Biochemist: The target is epoxyqueuosine reductase QueH from Desulfobulbaceae: MTKLLLHVCCAPCAVYPTDFLLIRNYDITLFFYNPNIHPFREFQKRKESVEIFAENHNLPVLIDVQYRLTEFIRSVVFREKSRCSVCQQMRIKETALFAKNNGFDAFSTSLLYSKYQNHEEIRQQCLDLSKSLGIQFFYHDFREGWKIGIESSIAQGLYRQSYCGCIYSEQDRYDKSLRKKGKDNGEHDRSGYQQ

The starting nanobody, numbered sequentially along its chain, is: EVQLQESGGGLVQAGGSLRLSCAASGSTLSKYWNGWYRQAPGKQREVVAVITTDGTTIYVDSVKGRFTISRDNAKNTVYLQMNSLKPEDTAVYYCNVSDEDYGFYEEWGKGTLVTVSS

Structure prediction before any mutation:
Amino acid sequence: MTKLLLHVCCAPCAVYPTDFLLIRNYDITLFFYNPNIHPFREFQKRKESVEIFAENHNLPVLIDVQYRLTEFIRSVVFREKSRCSVCQQMRIKETALFAKNNGFDAFSTSLLYSKYQNHEEIRQQCLDLSKSLGIQFFYHDFREGWKIGIESSIAQGLYRQSYCGCIYSEQDRYDKSLRKKGKDNGEHDRSGYQQ
Amino acid sequence: EVQLQESGGGLVQAGGSLRLSCAASGSTLSKYWNGWYRQAPGKQREVVAVITTDGTTIYVDSVKGRFTISRDNAKNTVYLQMNSLKPEDTAVYYCNVSDEDYGFYEEWGKGTLVTVSS
Repeated sequence: MTKLLLHVCCAPCAVYPTDFLLIRNYDITLFFYNPNIHPFREFQKRKESVEIFAENHNLPVLIDVQYRLTEFIRSVVFREKSRCSVCQQMRIKETALFAKNNGFDAFSTSLLYSKYQNHEEIRQQCLDLSKSLGIQFFYHDFREGWKIGIESSIAQGLYRQSYCGCIYSEQDRYDKSLRKKGKDNGEHDRSGYQQ
Repeated sequence: EVQLQESGGGLVQAGGSLRLSCAASGSTLSKYWNGWYRQAPGKQREVVAVITTDGTTIYVDSVKGRFTISRDNAKNTVYLQMNSLKPEDTAVYYCNVSDEDYGFYEEWGKGTLVTVSS
């Protein structure tokens, strides 16, 4: 059985990738490493939801319990418009390193499930890490299971987040004054993690 | 901006039925996902049922077969038919509208209390 480390950002996003891999007899361990989740109470909710998800599926899970506000902010200062690329790289790099150093055969990420993130950029970042670190990257376009994953996450009663996770995406979600500033070509992009 | 008003809550005996309504103004409900959530005393608000923009219905497992969500586009109203009620269903029920996952838009009603006595 291939021993695979699966990065997860949240419980709903993990549902379809987990089901996909288990049906194909992968030996998966969930990896919660998300320095991008703010504020602290939202971090706690997402961490707890992933713990519940792992327990309900009898899956091993590795949890980064640190709330890493300062680390994230320092990584994206003066680069806020391209922050999503930095954010994705932080998470998948740690996943690939952990997999390499802890006896996993491969890594993957639930980020490949998102309709709203730059799928090809995530794929390329993972391929680059696979080559540079010598650890296999398991690629599958989990977006095929978007609707099924949403339906299952609701049926399971999983916590459903209201924004991507970072304090900038929280601002985009709730700060109406930002939406009133002069947009030239329309509204804020829902995939605006790359804005 | 969508404004939401719930009605239909009340006291009911276990095994009974209630129908909740959520009337919307300010925008068309079918542009959004519409949901019913509930919050019991001392617990987190939890999803109960969702109806998507294309009319797909989704239920949390604990209410499947007992509750039915529906939408009447002509009345701009979403409903929750609750049958075979249990004391565990006692909660404040909220309707909402939202964009599909990770959306930038979300509005909530004020809630309606449902009490199920044994």

Structural biologist: All structures and binding effects here are model predictions, so experiments might show something different.

Biochemist: What do G103M and F104R do in the binder's CDR3?

Structural biologist: The variant is predicted to bind more tightly and becomes the running best. Met103 keeps glycine's backbone hydrogen bond to target Arg173 and adds side-chain contact with target Ser162, Tyr163 and Cys164. Arg104 loses phenylalanine's backbone bonds and only grazes the target. The pose also shifts, so neither edit alone gets the credit.

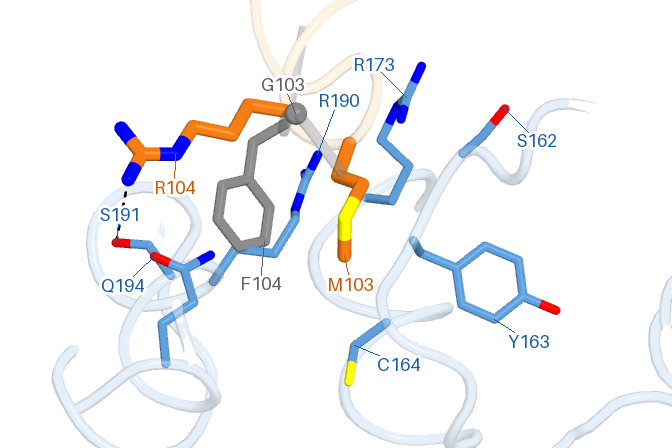
G103M and F104R near target Ser162, Tyr163, Cys164 and Arg173, with old side chains gray, new ones orange and target residues blue. Here and below, any dashes link polar atoms that lie close in one sampled model; only those that persist from model to model count as bonds in the text.

Biochemist: And I58W in CDR2 with D101I in CDR3?

Structural biologist: A large predicted loss, with no reliable pose. In the running best, Ile58 rests against target Glu151 and Ile154, and Asp101 hydrogen-bonds to target Tyr116. Tryptophan may be too bulky, and isoleucine's side chain cannot hydrogen-bond, but either edit could be responsible.

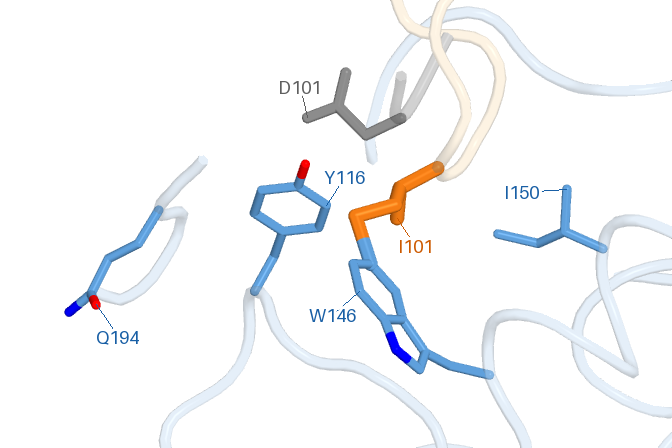
D101I with target Tyr116, Trp146 and Ile150.

Biochemist: What about V50M in CDR2?

Structural biologist: It is predicted to bind more weakly. Both side chains touch target Ile154, so the contacts don't explain it. Perhaps compact valine fits better than long, flexible methionine.

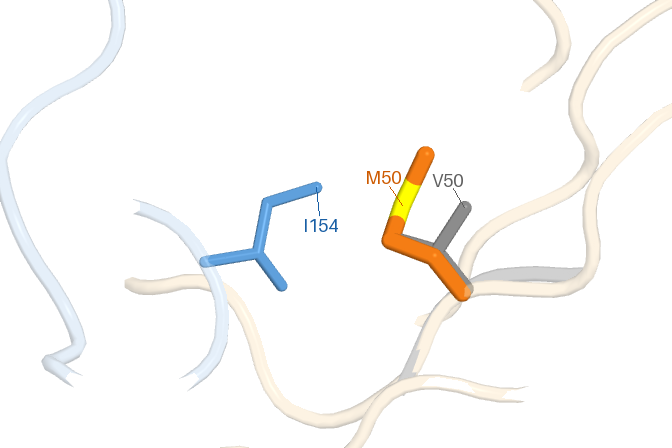
V50M beside target Ile154.

Biochemist: How does Y102V in CDR3 fare?

Structural biologist: This is a predicted gain, and it joins the running best. Valine keeps tyrosine's contact with target Arg160 but drops a backbone bond to target Arg173. Binder Glu100 gains a salt bridge to target Lys115 and a backbone bond to Arg160, while binder Arg104 settles against target Tyr116, which loses its bond to Asp101. The smaller side chain may let the loop seat better.

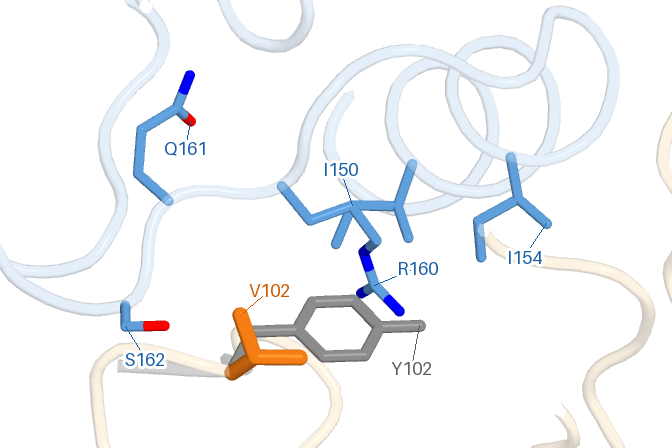
Y102V with target Ile154, Arg160, Gln161 and Ser162.

Biochemist: And T56A in CDR2?

Structural biologist: Predicted binding is essentially unchanged, so the running best keeps threonine. It only brushes target Glu151, and alanine makes no lasting contact, which suggests this position contributes little.

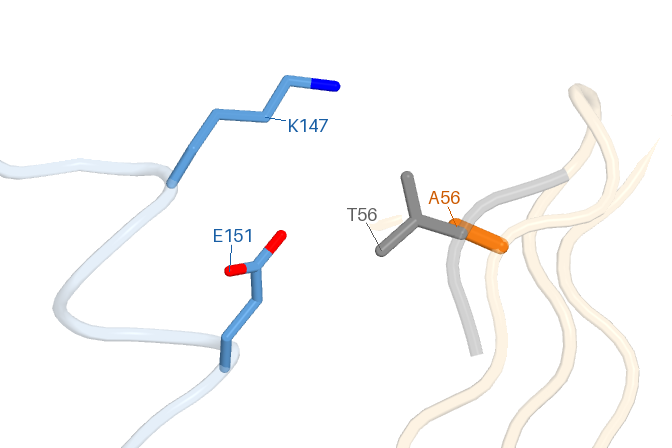
T56A near target Lys147 and Glu151.

Biochemist: What happens with E100V and V102E in CDR3?

Structural biologist: The variant is predicted to bind much more weakly. Val100 gives up glutamate's salt bridge to target Lys115 and its hydrogen bonds to target Trp146 and Arg160. Glu102 swaps valine's contact with Arg160 for a backbone bond to target Tyr116. Moving the negative charge along the loop apparently cannot replace that network, though the two effects aren't separated.

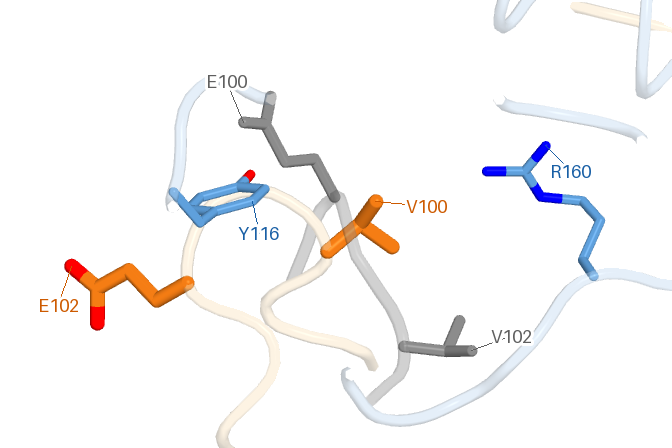
E100V and V102E with target Tyr116 and Arg160, the old binder laid onto the new pose.

Biochemist: What about V50I with D101E?

Structural biologist: Together they give a predicted loss. Ile50 still meets target Ile154, and Glu101 still lies against target Tyr116 and Trp146, but binder Glu100 loses its backbone bond to target Arg160. Either added carbon might disturb the fit.

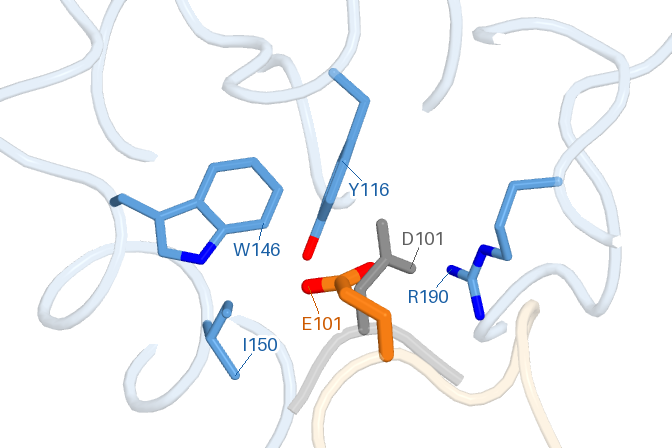
D101E with target Tyr116, Trp146 and Ile150.

Biochemist: And E100D with R104Y?

Structural biologist: This pair is predicted to bind more weakly. Asp100 keeps the salt bridge to target Lys115 and hydrogen-bonds to target Tyr116, but loses glutamate's bonds to target Trp146 and Arg160. Tyr104 touches Tyr116, as arginine does. Aspartate may be too short to reach every partner, although R104Y could also contribute.

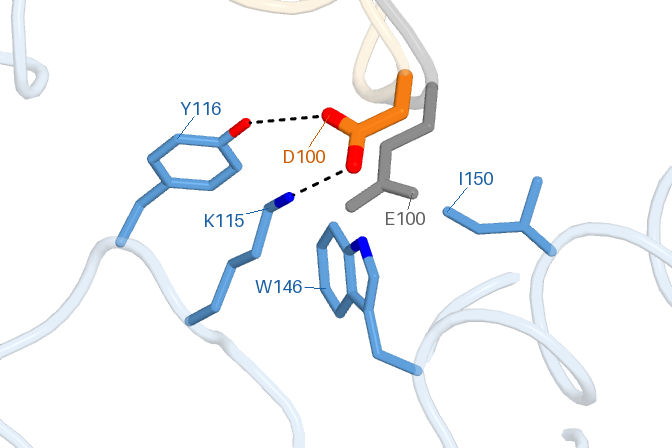
E100D with target Lys115, Tyr116, Trp146 and Ile150.

Biochemist: How about D101Y and Y105R, both in CDR3?

Structural biologist: The outcome is a predicted loss. Tyr101 lies against target Tyr116 and Trp146 just as aspartate does, and position 105 only skims target Arg173 with either side chain. The contacts offer no explanation, though the added positive charge may suit this lysine- and arginine-rich surface poorly.

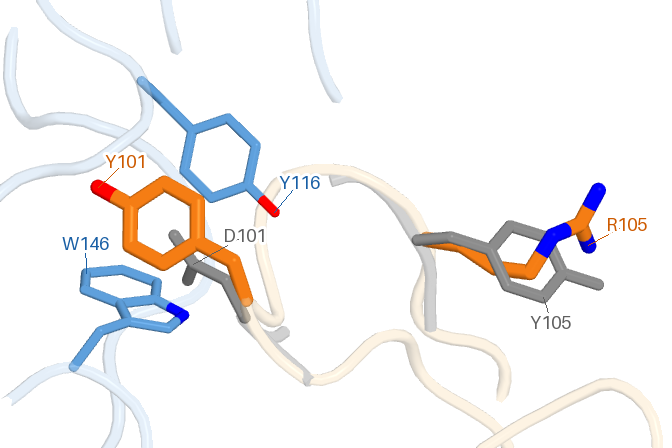
D101Y and Y105R, with target Tyr116 and Trp146.

Biochemist: What does M103G do, restoring the original glycine?

Structural biologist: It is predicted to bind more weakly. Methionine's side-chain contact with target Ser162 and Tyr163 gives way to a backbone hydrogen bond with Ser162, and binder Glu100 loses its links to target Lys115 and Arg160. This single edit shows that Met103 matters in the running best, probably by filling space and steadying the loop.

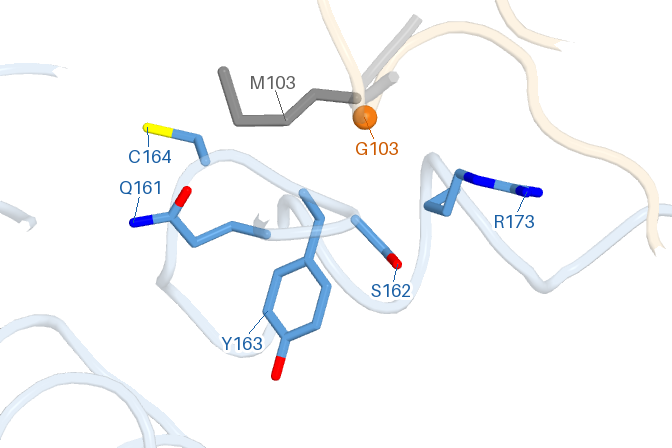
M103G with target Ser162, Tyr163, Cys164 and Arg173.

Biochemist: What about W33M in CDR1?

Structural biologist: A predicted loss. Tryptophan leans on target Ile150, whereas methionine only grazes it and target Arg160. Binder Glu100 loses its salt bridge, and framework Tyr37 and Asp61 lose hydrogen bonds to target Arg160 and Ala155, respectively. A flexible chain seems a poor substitute for a flat ring here.

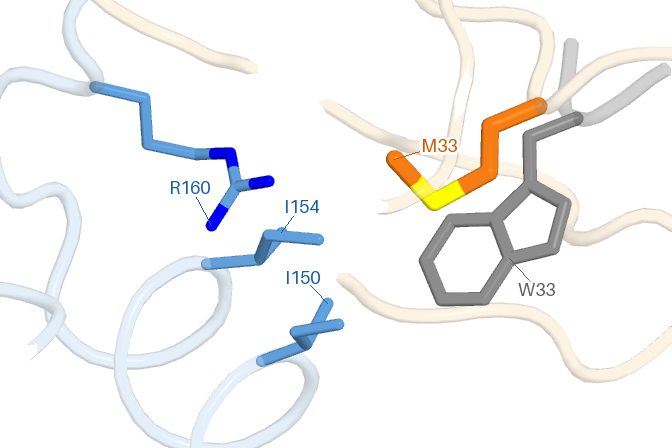
W33M with target Ile150, Ile154 and Arg160.

Biochemist: And V50D?

Structural biologist: That is predicted to bind far more weakly, and no dependable pose emerges. Valine offers a nonpolar surface to target Ile154. Aspartate would probably bury a charge there, paying to shed its water with little in return.

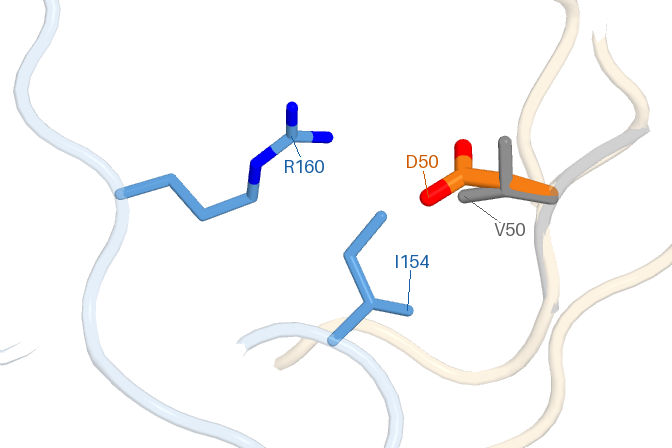
V50D with target Ile154 and Arg160, the variant laid onto the earlier design's pose.

Biochemist: What does W33F do?

Structural biologist: The variant is predicted to bind more tightly and becomes the running best. The ring's contact moves from target Ile150 to Ile154, and binder Ile58 gains contact with target Ala155. Framework Tyr37, Val47 and Asp61 lose contacts, so the smaller ring's nonpolar fit presumably outweighs them.

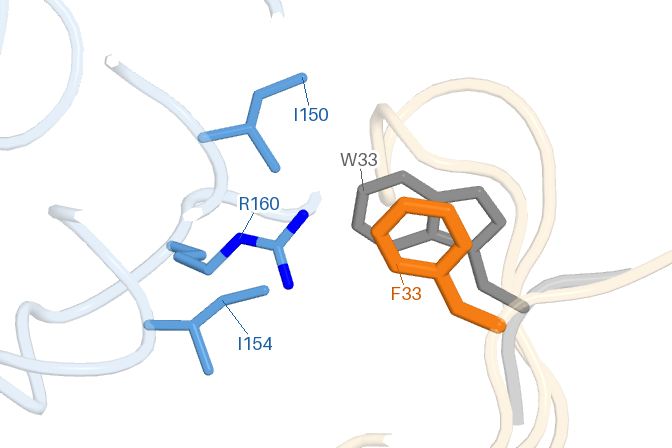
W33F with target Ile150, Ile154 and Arg160.

Biochemist: And F33W together with I58F?

Structural biologist: Here the predicted loss is large. Trp33 returns to target Ile150, and Phe58 touches target Ile150, Glu151 and Ile154 but loses isoleucine's contact with Ala155. The pose shifts, and binder Glu100 and Val102 lose their hold on target Arg160. Restoring tryptophan undoes the previous gain, but the size of the drop suggests that the ring at 58 also hurts.

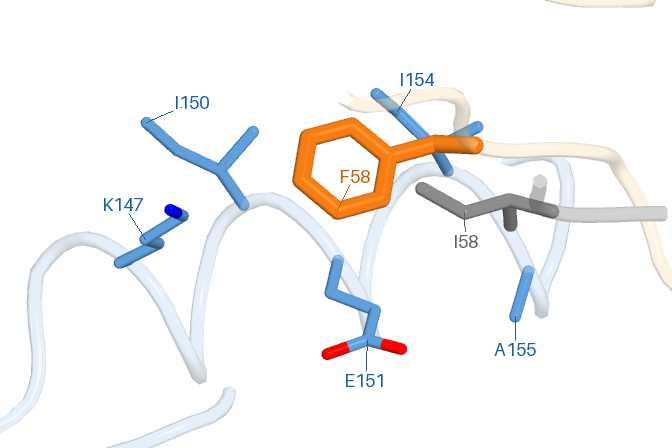
I58F with target Ile150, Glu151, Ile154 and Ala155.

Biochemist: What about F33L?

Structural biologist: It is predicted to bind much more weakly. Leucine loses phenylalanine's contact with target Ile154 and makes only glancing contact with target Ile150 and Arg160. Binder Met103 also loses its backbone bond to target Arg173. As with methionine, being nonpolar seems insufficient without a ring.

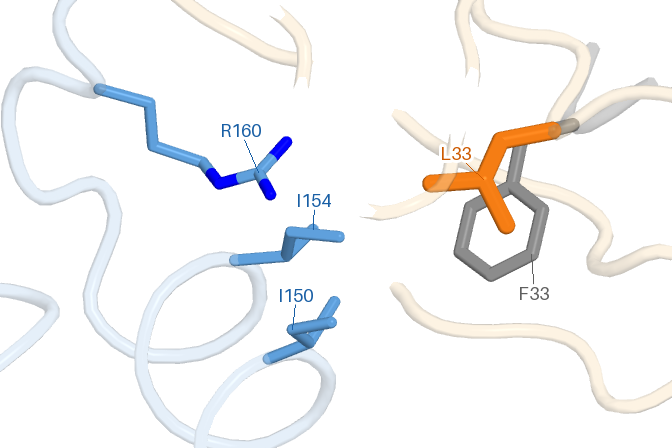
F33L with target Ile150, Ile154 and Arg160.

Biochemist: Which design is best overall?

Structural biologist: The one carrying W33F, Y102V, G103M and F104R, which has a confidently modelled interface and is predicted to bind far more tightly than the start: EVQLQESGGGLVQAGGSLRLSCAASGSTLSKYFNGWYRQAPGKQREVVAVITTDGTTIYVDSVKGRFTISRDNAKNTVYLQMNSLKPEDTAVYYCNVSDEDVMRYEEWGKGTLVTVSS

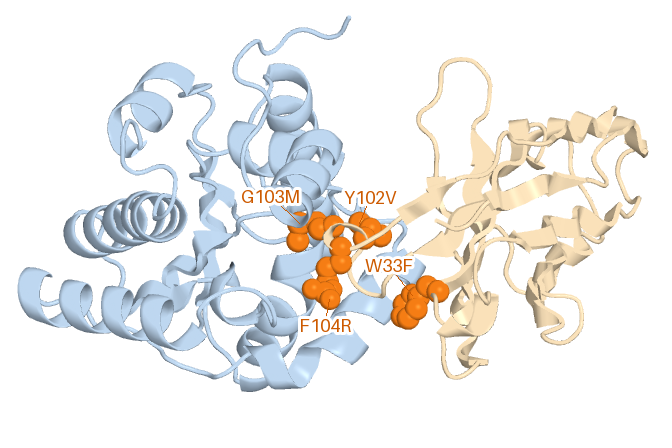
The final complex, with the target pale blue, the binder pale orange and side chains that differ from the start as orange spheres.

Biochemist: So what does this target want from a binder?

Structural biologist: The predictions favor a snug nonpolar cluster around Ile154 on the target's helix: phenylalanine at binder position 33, valine at 50 and isoleucine at 58. In CDR3 they favor glutamate at 100, linking target Lys115, Tyr116, Trp146 and Arg160; a small valine at 102 against Arg160; and methionine at 103 along target Ser162 to Cys164. Binder Asp101 and Arg104 flank Tyr116, and Asp54 pairs with target Lys147, though no variant isolates their contributions.

The predictions disfavor aliphatic side chains at 33, a negative charge or extra length at 50, and glycine at 103. With less certainty, because those edits come in pairs, they also argue against aromatic bulk at 58 and against shortening or neutralizing Glu100.